Mutating a minibinder against a Leuconostoc PemK/MazF family toxin

The target is a type II toxin-antitoxin system PemK/MazF family toxin from Leuconostoc: MRDEQVPEMKIYTVDIPYEDIPGSKYRPALVIGMRNGYINVLKITKEHDEKSKAIQDIYYKIEEWQEAGLKVQSYVDCHRTYNVSQDYILRNQPKGELTSKDKTKLFAFVHKLLKAGKIK

The starting minibinder is: SEELIEIVADAFLKTLGIEAEGPGEYHRSFLKSILREIKSKEDIEEFLEILKEEGFSEEKLEAFDKVLEKLQ

Co-folded model of the target and the binder:
Amino acid sequence: MRDEQVPEMKIYTVDIPYEDIPGSKYRPALVIGMRNGYINVLKITKEHDEKSKAIQDIYYKIEEWQEAGLKVQSYVDCHRTYNVSQDYILRNQPKGELTSKDKTKLFAFVHKLLKAGKIK
Amino acid sequence: SEELIEIVADAFLKTLGIEAEGPGEYHRSFLKSILREIKSKEDIEEFLEILKEEGFSEEKLEAFDKVLEKLQ
């Protein structure tokens, strides 16, 4: 995949490993780029209230989630990225894309987190 | 036009003092996706207004109003 073909800010259904237990789960993920031959994504989740306060503070609340192709109120988990194969992205269709409003607000949200040292 | 988007995104990050490598890599991806969708003056105004509301420097943002018009 060439750099100009990377589907930035589109949402795919991707198999994401659990952080604390064995196994994985298909869930929405936001494409943010390509690095070392892998597509990099941020996890999208509906599970906000169960998380620690520190984790909740790095979740971006999607305002126009229905327009983005999501079925329920969802959040972008900004604390870490996951790698997805290019082949998987090339074989599949995106389920949606964030609206321009949410892209701009997410840009500002990530900037604030970086300045505060809450993400790397 | 993709080349123009890359140039404008990089200039925007530089003006805002956001590093393009490491953490700034997310910002570049966000900007490229946003800039691809700018088709009108109203799109430019909405983008800049949101950033003003989020606390970005109005002075620095105003410098890009004319540059963003070139994407139309």

Every structure and binding outcome here is a model's prediction, not a measurement.

1. Suppose H27F were present: would the binder be predicted to bind more poorly? No, about as well as before. In the binder's second helix, His27 lies against the target's Phe107, Val110, His111 and Leu114. Phenylalanine keeps those contacts but loses a hydrogen bond to the His111 backbone, which appears dispensable. The starting design remains the running best.

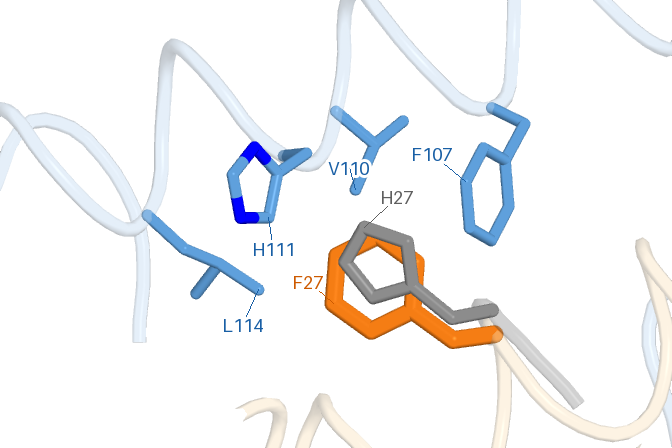
H27F beside the target's Phe107, Val110, His111 and Leu114, with the old side chain gray, the new one orange and target residues blue. Only one of the repeated predictions is pictured each time, with dashes for its possible hydrogen bonds; the text counts only contacts that most of the models share.

2. Relative to the running best, would H27L be expected to raise or lower binding? Raise it, most likely. Leucine touches the same target residues, also without the hydrogen bond, while the binder's Pro23 gains contact with the target's Ile119. A flexible aliphatic chain may fit this largely nonpolar patch better than a ring. H27L is carried forward.

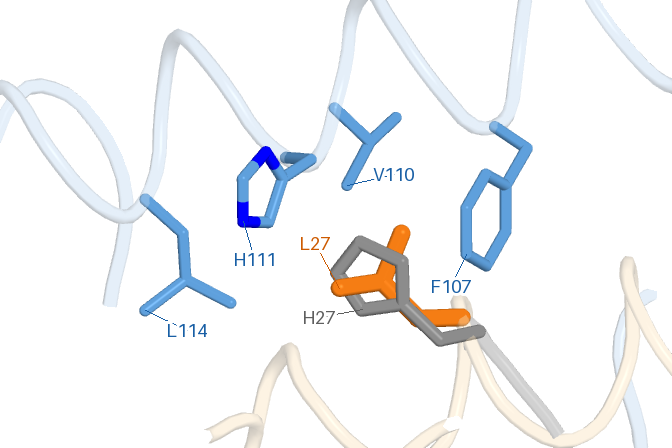
H27L with the target's Phe107, Val110, His111 and Leu114.

3. Is the L16I variant a predicted improvement over the running best? No, it's on par. Either isomer, here in the first helix, rests against the target's Phe107, so the branch position seems unimportant. Leu16 stays.

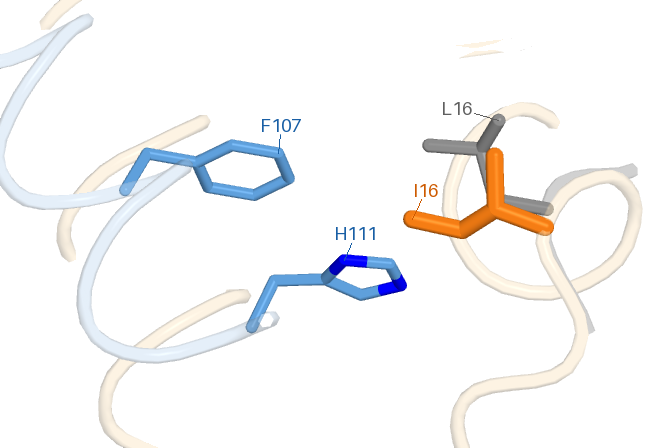
L16I with the target's Phe107 and His111.

4. Is E2V tolerated without loss of predicted affinity? Yes, with affinity unchanged. Near the binder's N-terminus, valine touches the target's Glu4 just as glutamate does. Removing a like charge brings no evident benefit, so Glu2 stays.

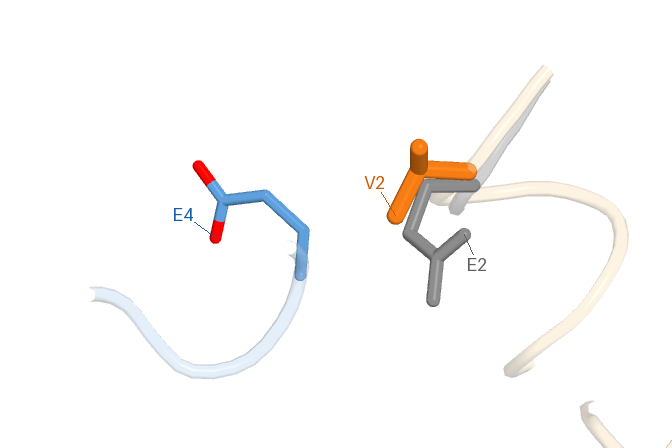
E2V with the target's Glu4.

5. In which direction does S29D/R36M shift predicted affinity? Downward. In the second helix, Ser29 hydrogen-bonds to the target's Glu8 and Ile32 backbone, whereas aspartate only grazes the target's Ile32 and Gly33. Methionine drops Arg36's salt bridge to Glu8, and the binder's Lys32 loses its own. Adding negative charge and removing positive charge near a glutamate is plausibly unfavorable, though the mutations' effects cannot be separated. Neither is kept.

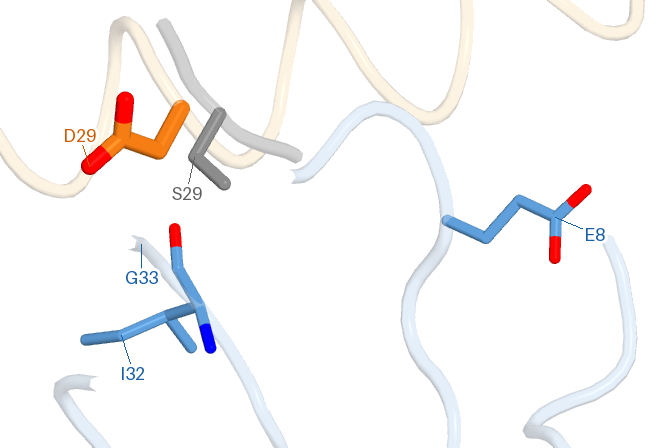
S29D with the target's Glu8, Ile32 and Gly33.

6. Does I18Y hurt predicted binding? No, it is essentially unchanged. This loop isoleucine touches the target's His111; tyrosine adds a hydrogen bond there and reaches the target's Leu114 and Lys115. The binder's Pro23 meanwhile loses contacts, perhaps offsetting the gain. Ile18 stays.

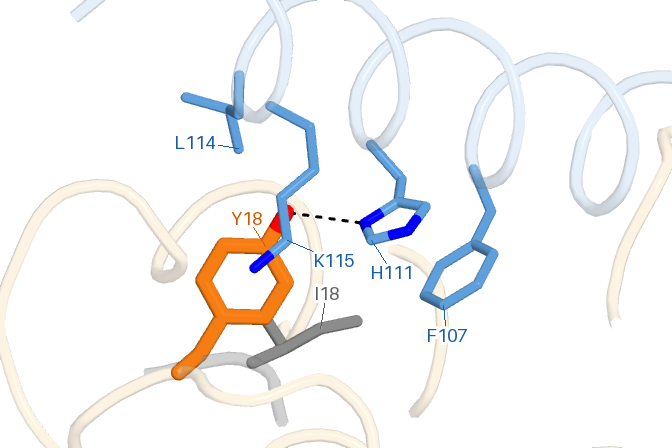
I18Y with the target's Phe107, His111, Leu114 and Lys115.

7. Suppose the binder carried R36H: would it be a poorer binder in the model? No, about as good as before. Histidine gives up the salt bridge to the target's Glu8 and finds no lasting partner. That bridge seems expendable, which casts suspicion on S29D in variant 5. Arg36 stays.

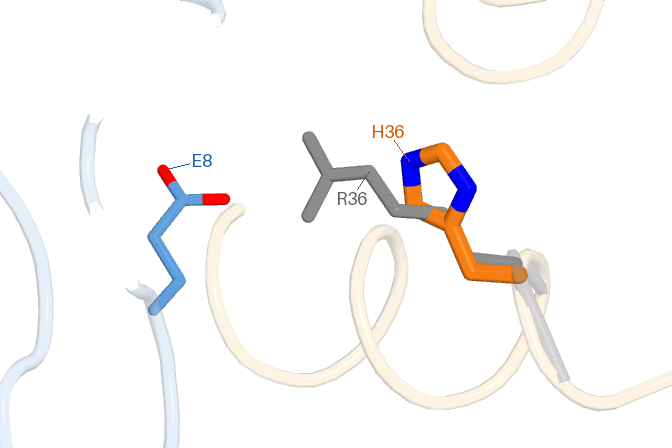
R36H with the target's Glu8.

8. Would E19K/F30I be expected to raise or lower binding relative to the running best? Raise it, most likely. Neither glutamate nor lysine at loop position 19 holds a contact with the target. In the second helix, Ile30 keeps Phe30's contacts with the target's Met9, Ile32, Leu106 and Phe107, and trades Val110 for Lys103. The smaller hydrophobe may seat the helix better, but the charge reversal could also contribute, and neither is tested alone. Both are carried forward.

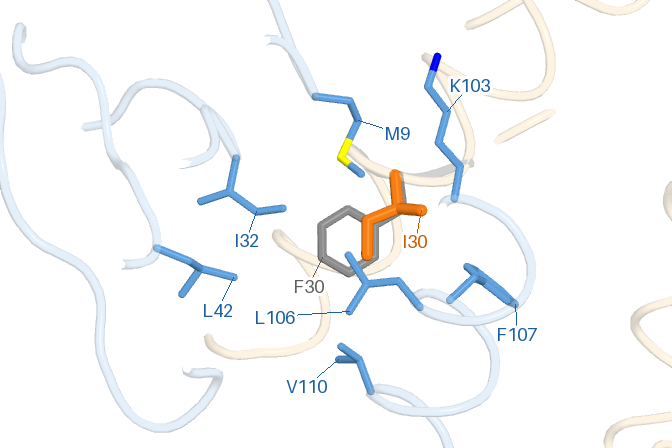
F30I with the target's Met9, Ile32, Leu42, Lys103, Leu106, Phe107 and Val110.

9. Does the L27R variant improve on the running best in predicted binding? No, it's on par. Arginine keeps leucine's contacts with the target's Phe107, Val110 and His111, reaches Leu114 and hydrogen-bonds to His111. Its aliphatic stem probably stands in for leucine, making the charge tolerable. Leu27 stays.

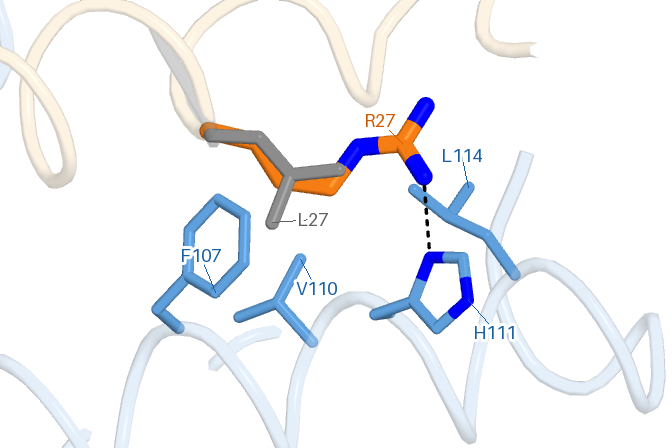
L27R with the target's Phe107, Val110, His111 and Leu114.

10. Can the binder take E25S/Y26P without losing predicted affinity? Yes, affinity holds steady. Early in the second helix, serine forfeits Glu25's salt bridge to the target's Arg35. Proline replaces Tyr26's packing against the target's Ile32 and Thr81 with a faint touch on Ile32 and Val110. The contacts don't explain why this costs so little. Neither mutation is kept.

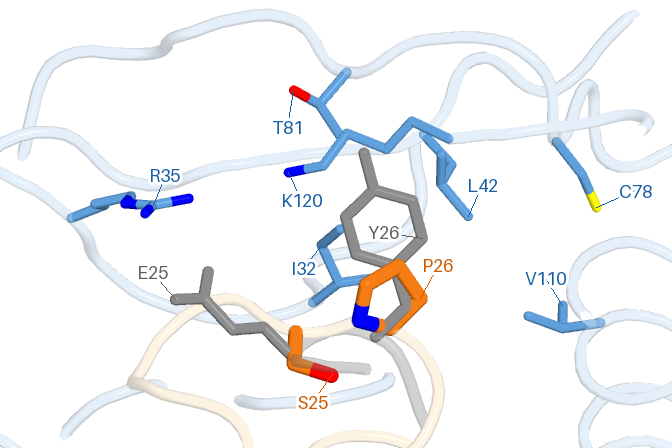
E25S/Y26P with the target's Ile32, Arg35, Leu42, Cys78, Thr81, Val110 and Lys120.

11. Which way is R36A predicted to move affinity? Neither way. Alanine removes the salt bridge to the target's Glu8, and other contacts are undisturbed. As with histidine, this suggests the bridge adds little, perhaps because water competes for the charges. Arg36 remains.

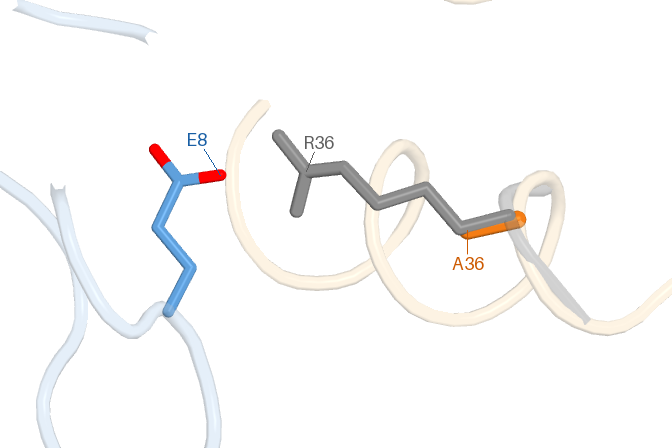
R36A with the target's Glu8.

12. Is S33N expected to hurt binding? No, binding is essentially unchanged. Like serine, asparagine at this second-helix position touches the target's Met9 and hydrogen-bonds to Lys103. It adds a bond to the target's Glu8 backbone, but the binder's Lys32 loses its salt bridge to Glu8, possibly an even trade. Ser33 stays.

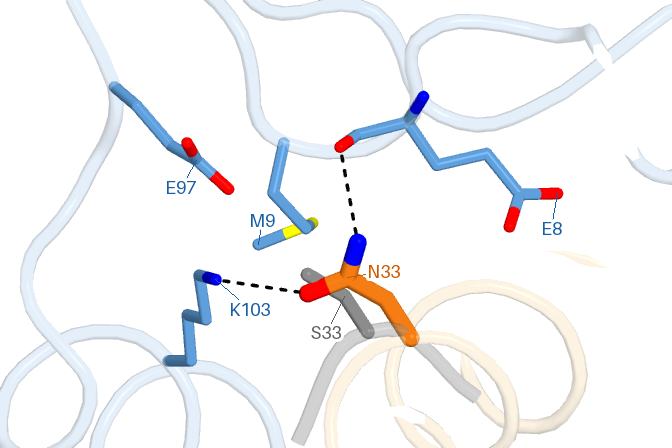
S33N with the target's Glu8, Met9, Glu97 and Lys103.

13. Suppose P23A/Y26V were introduced: would predicted binding be poorer? No, about the same. At the start of the second helix, alanine keeps proline's contacts with the target's Leu114 and Ile119, and meets Lys120 through a backbone hydrogen bond in place of packing. Valine retains Tyr26's contact with the target's Ile32 and swaps Thr81 for Val110. Smaller nonpolar residues apparently suffice, but neither is kept.

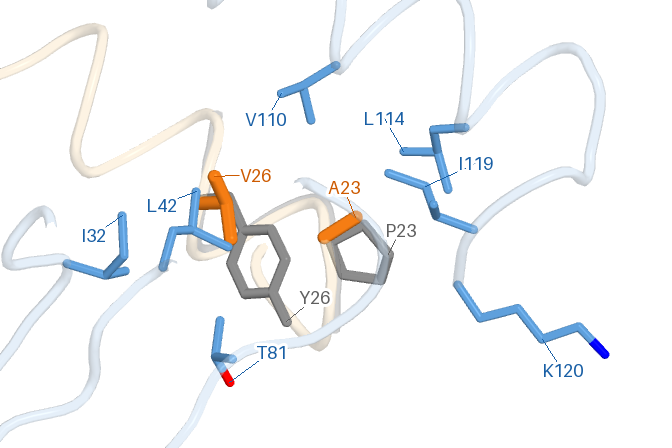
P23A/Y26V with the target's Ile32, Leu42, Thr81, Val110, Leu114, Ile119 and Lys120.

14. Against the running best, would E37K/F47R be expected to raise or lower binding? Neither. In the second helix, Glu37 pairs with the target's Lys103 and hydrogen-bonds to Ser100, but sits near the like-charged Glu97; lysine pairs with Glu97 instead. In the third helix, Arg47 keeps Phe47's contact with the target's Thr104 and takes over bonding to Ser100. The exchanges may balance, and neither is kept.

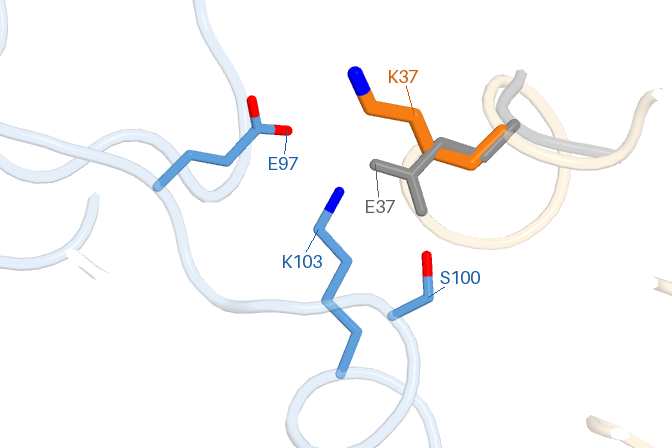
E37K with the target's Glu97, Ser100 and Lys103.

15. Is the F56Y variant predicted to be an improvement? No, it's level with the running best. Both rings at this loop position lie against the target's Ala108 and His111. Tyrosine adds a hydrogen bond to His111, which again brings no evident gain. Phe56 stays.

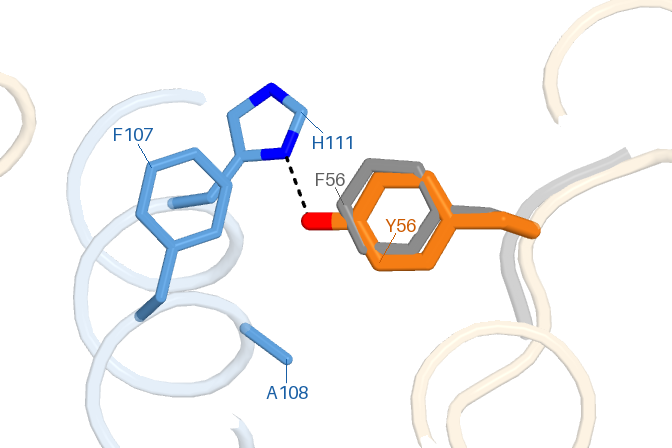
F56Y with the target's Phe107, Ala108 and His111.

16. Is I30L tolerated without a drop in computed affinity? Yes, with affinity unchanged. Leucine loses touch with the target's Ile32 but keeps Met9, Lys103, Leu106 and Phe107. Size and nonpolar character seem to count more than branching here. Ile30 stays.

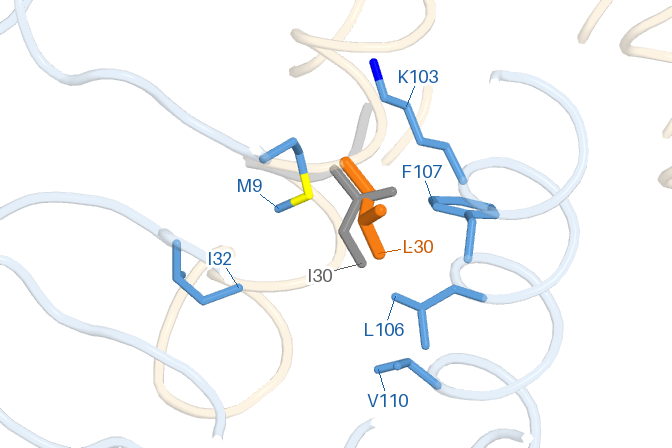
I30L with the target's Met9, Ile32, Lys103, Leu106, Phe107 and Val110.

17. In which direction does L16F shift expected affinity? In neither. Leu16 now contacts the target's Phe107 and His111, whereas phenylalanine only brushes His111. The binder's Phe56 picks up contact with Phe107 and may compensate. Leu16 remains.

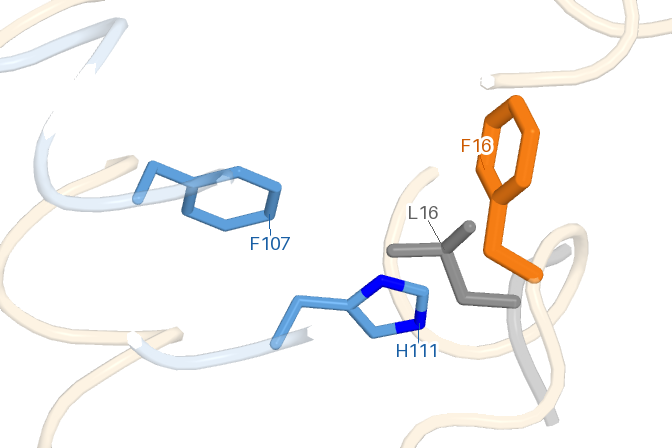
L16F with the target's Phe107 and His111.

18. Does F12V hurt binding in the model? No, it is essentially unchanged. Phe12 reaches from the first helix to the target's Phe107, and the shorter valine does not. Other binder residues also cover that ring, perhaps making this contact redundant. Phe12 stays.

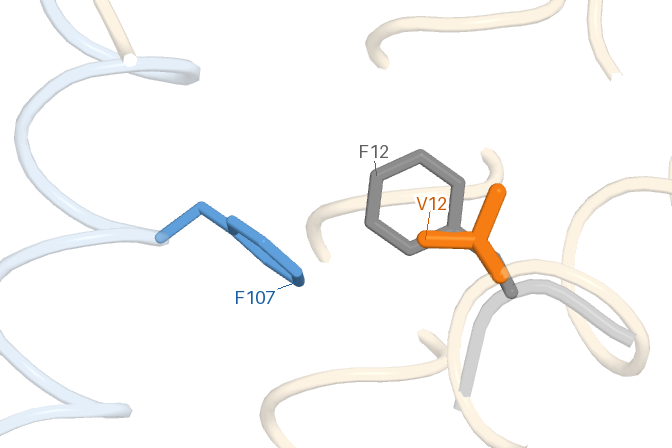
F12V with the target's Phe107.

19. Suppose E25H were present: would the binder be predicted to fare worse? No, about as well as before. Histidine leans against the target's Arg35 in place of glutamate's salt bridge. As in variant 10, that charge pair appears optional. Glu25 stays.

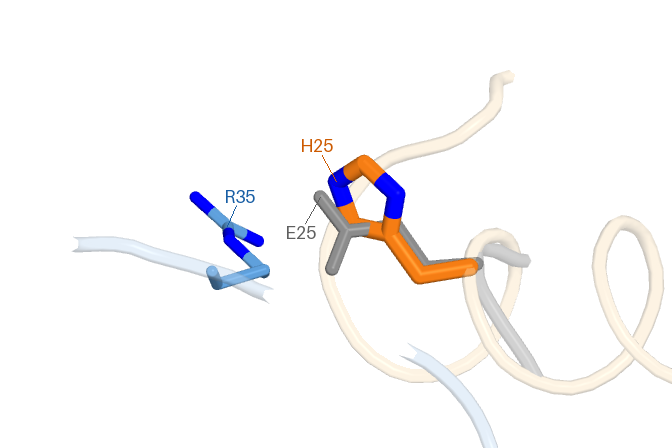
E25H with the target's Arg35.

The overall best design carries E19K/H27L/F30I. It is predicted to bind far better than the starting design, with a confidently modelled interface: SEELIEIVADAFLKTLGIKAEGPGEYLRSILKSILREIKSKEDIEEFLEILKEEGFSEEKLEAFDKVLEKLQ

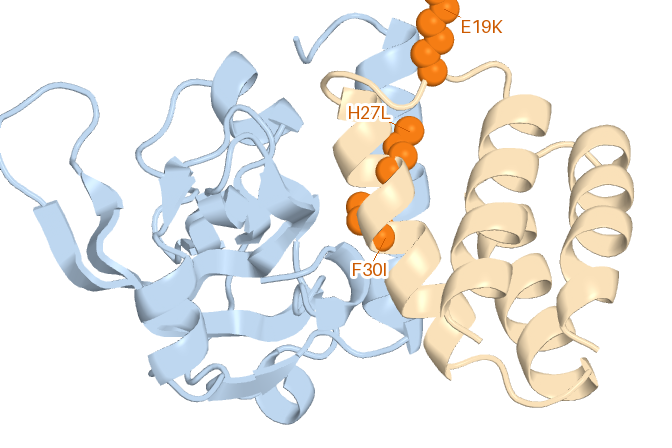
The whole final complex, with the target pale blue, the binder pale orange and the side chains that differ from the start as orange spheres.

The predictions favor a binder that covers the target's helical face from Lys103 to Leu114, centered on Phe107, along with neighboring Met9 and Ile32. Binder positions 27 and 30 lie at the heart of this interface. At 27, leucine is preferred to histidine, arginine matches leucine, and phenylalanine offers no gain. At 30, isoleucine and leucine serve equally, although the gain over phenylalanine comes together with Lys19. Around them, the modelled interface uses nonpolar side chains at binder positions 16, 31, 34, 50, 51 and 56, of which only 16 and 56 are varied, and a small polar one at 33.

The predictions are largely indifferent to the salt bridges from binder positions 25 and 36, to extra hydrogen bonds to the target's His111, and to reduced bulk at binder positions 12, 23 and 26. They favor keeping serine at binder position 29 and avoiding S29D/R36M, where the likelier liability is the aspartate near the target's Glu8 and Ile32 backbone.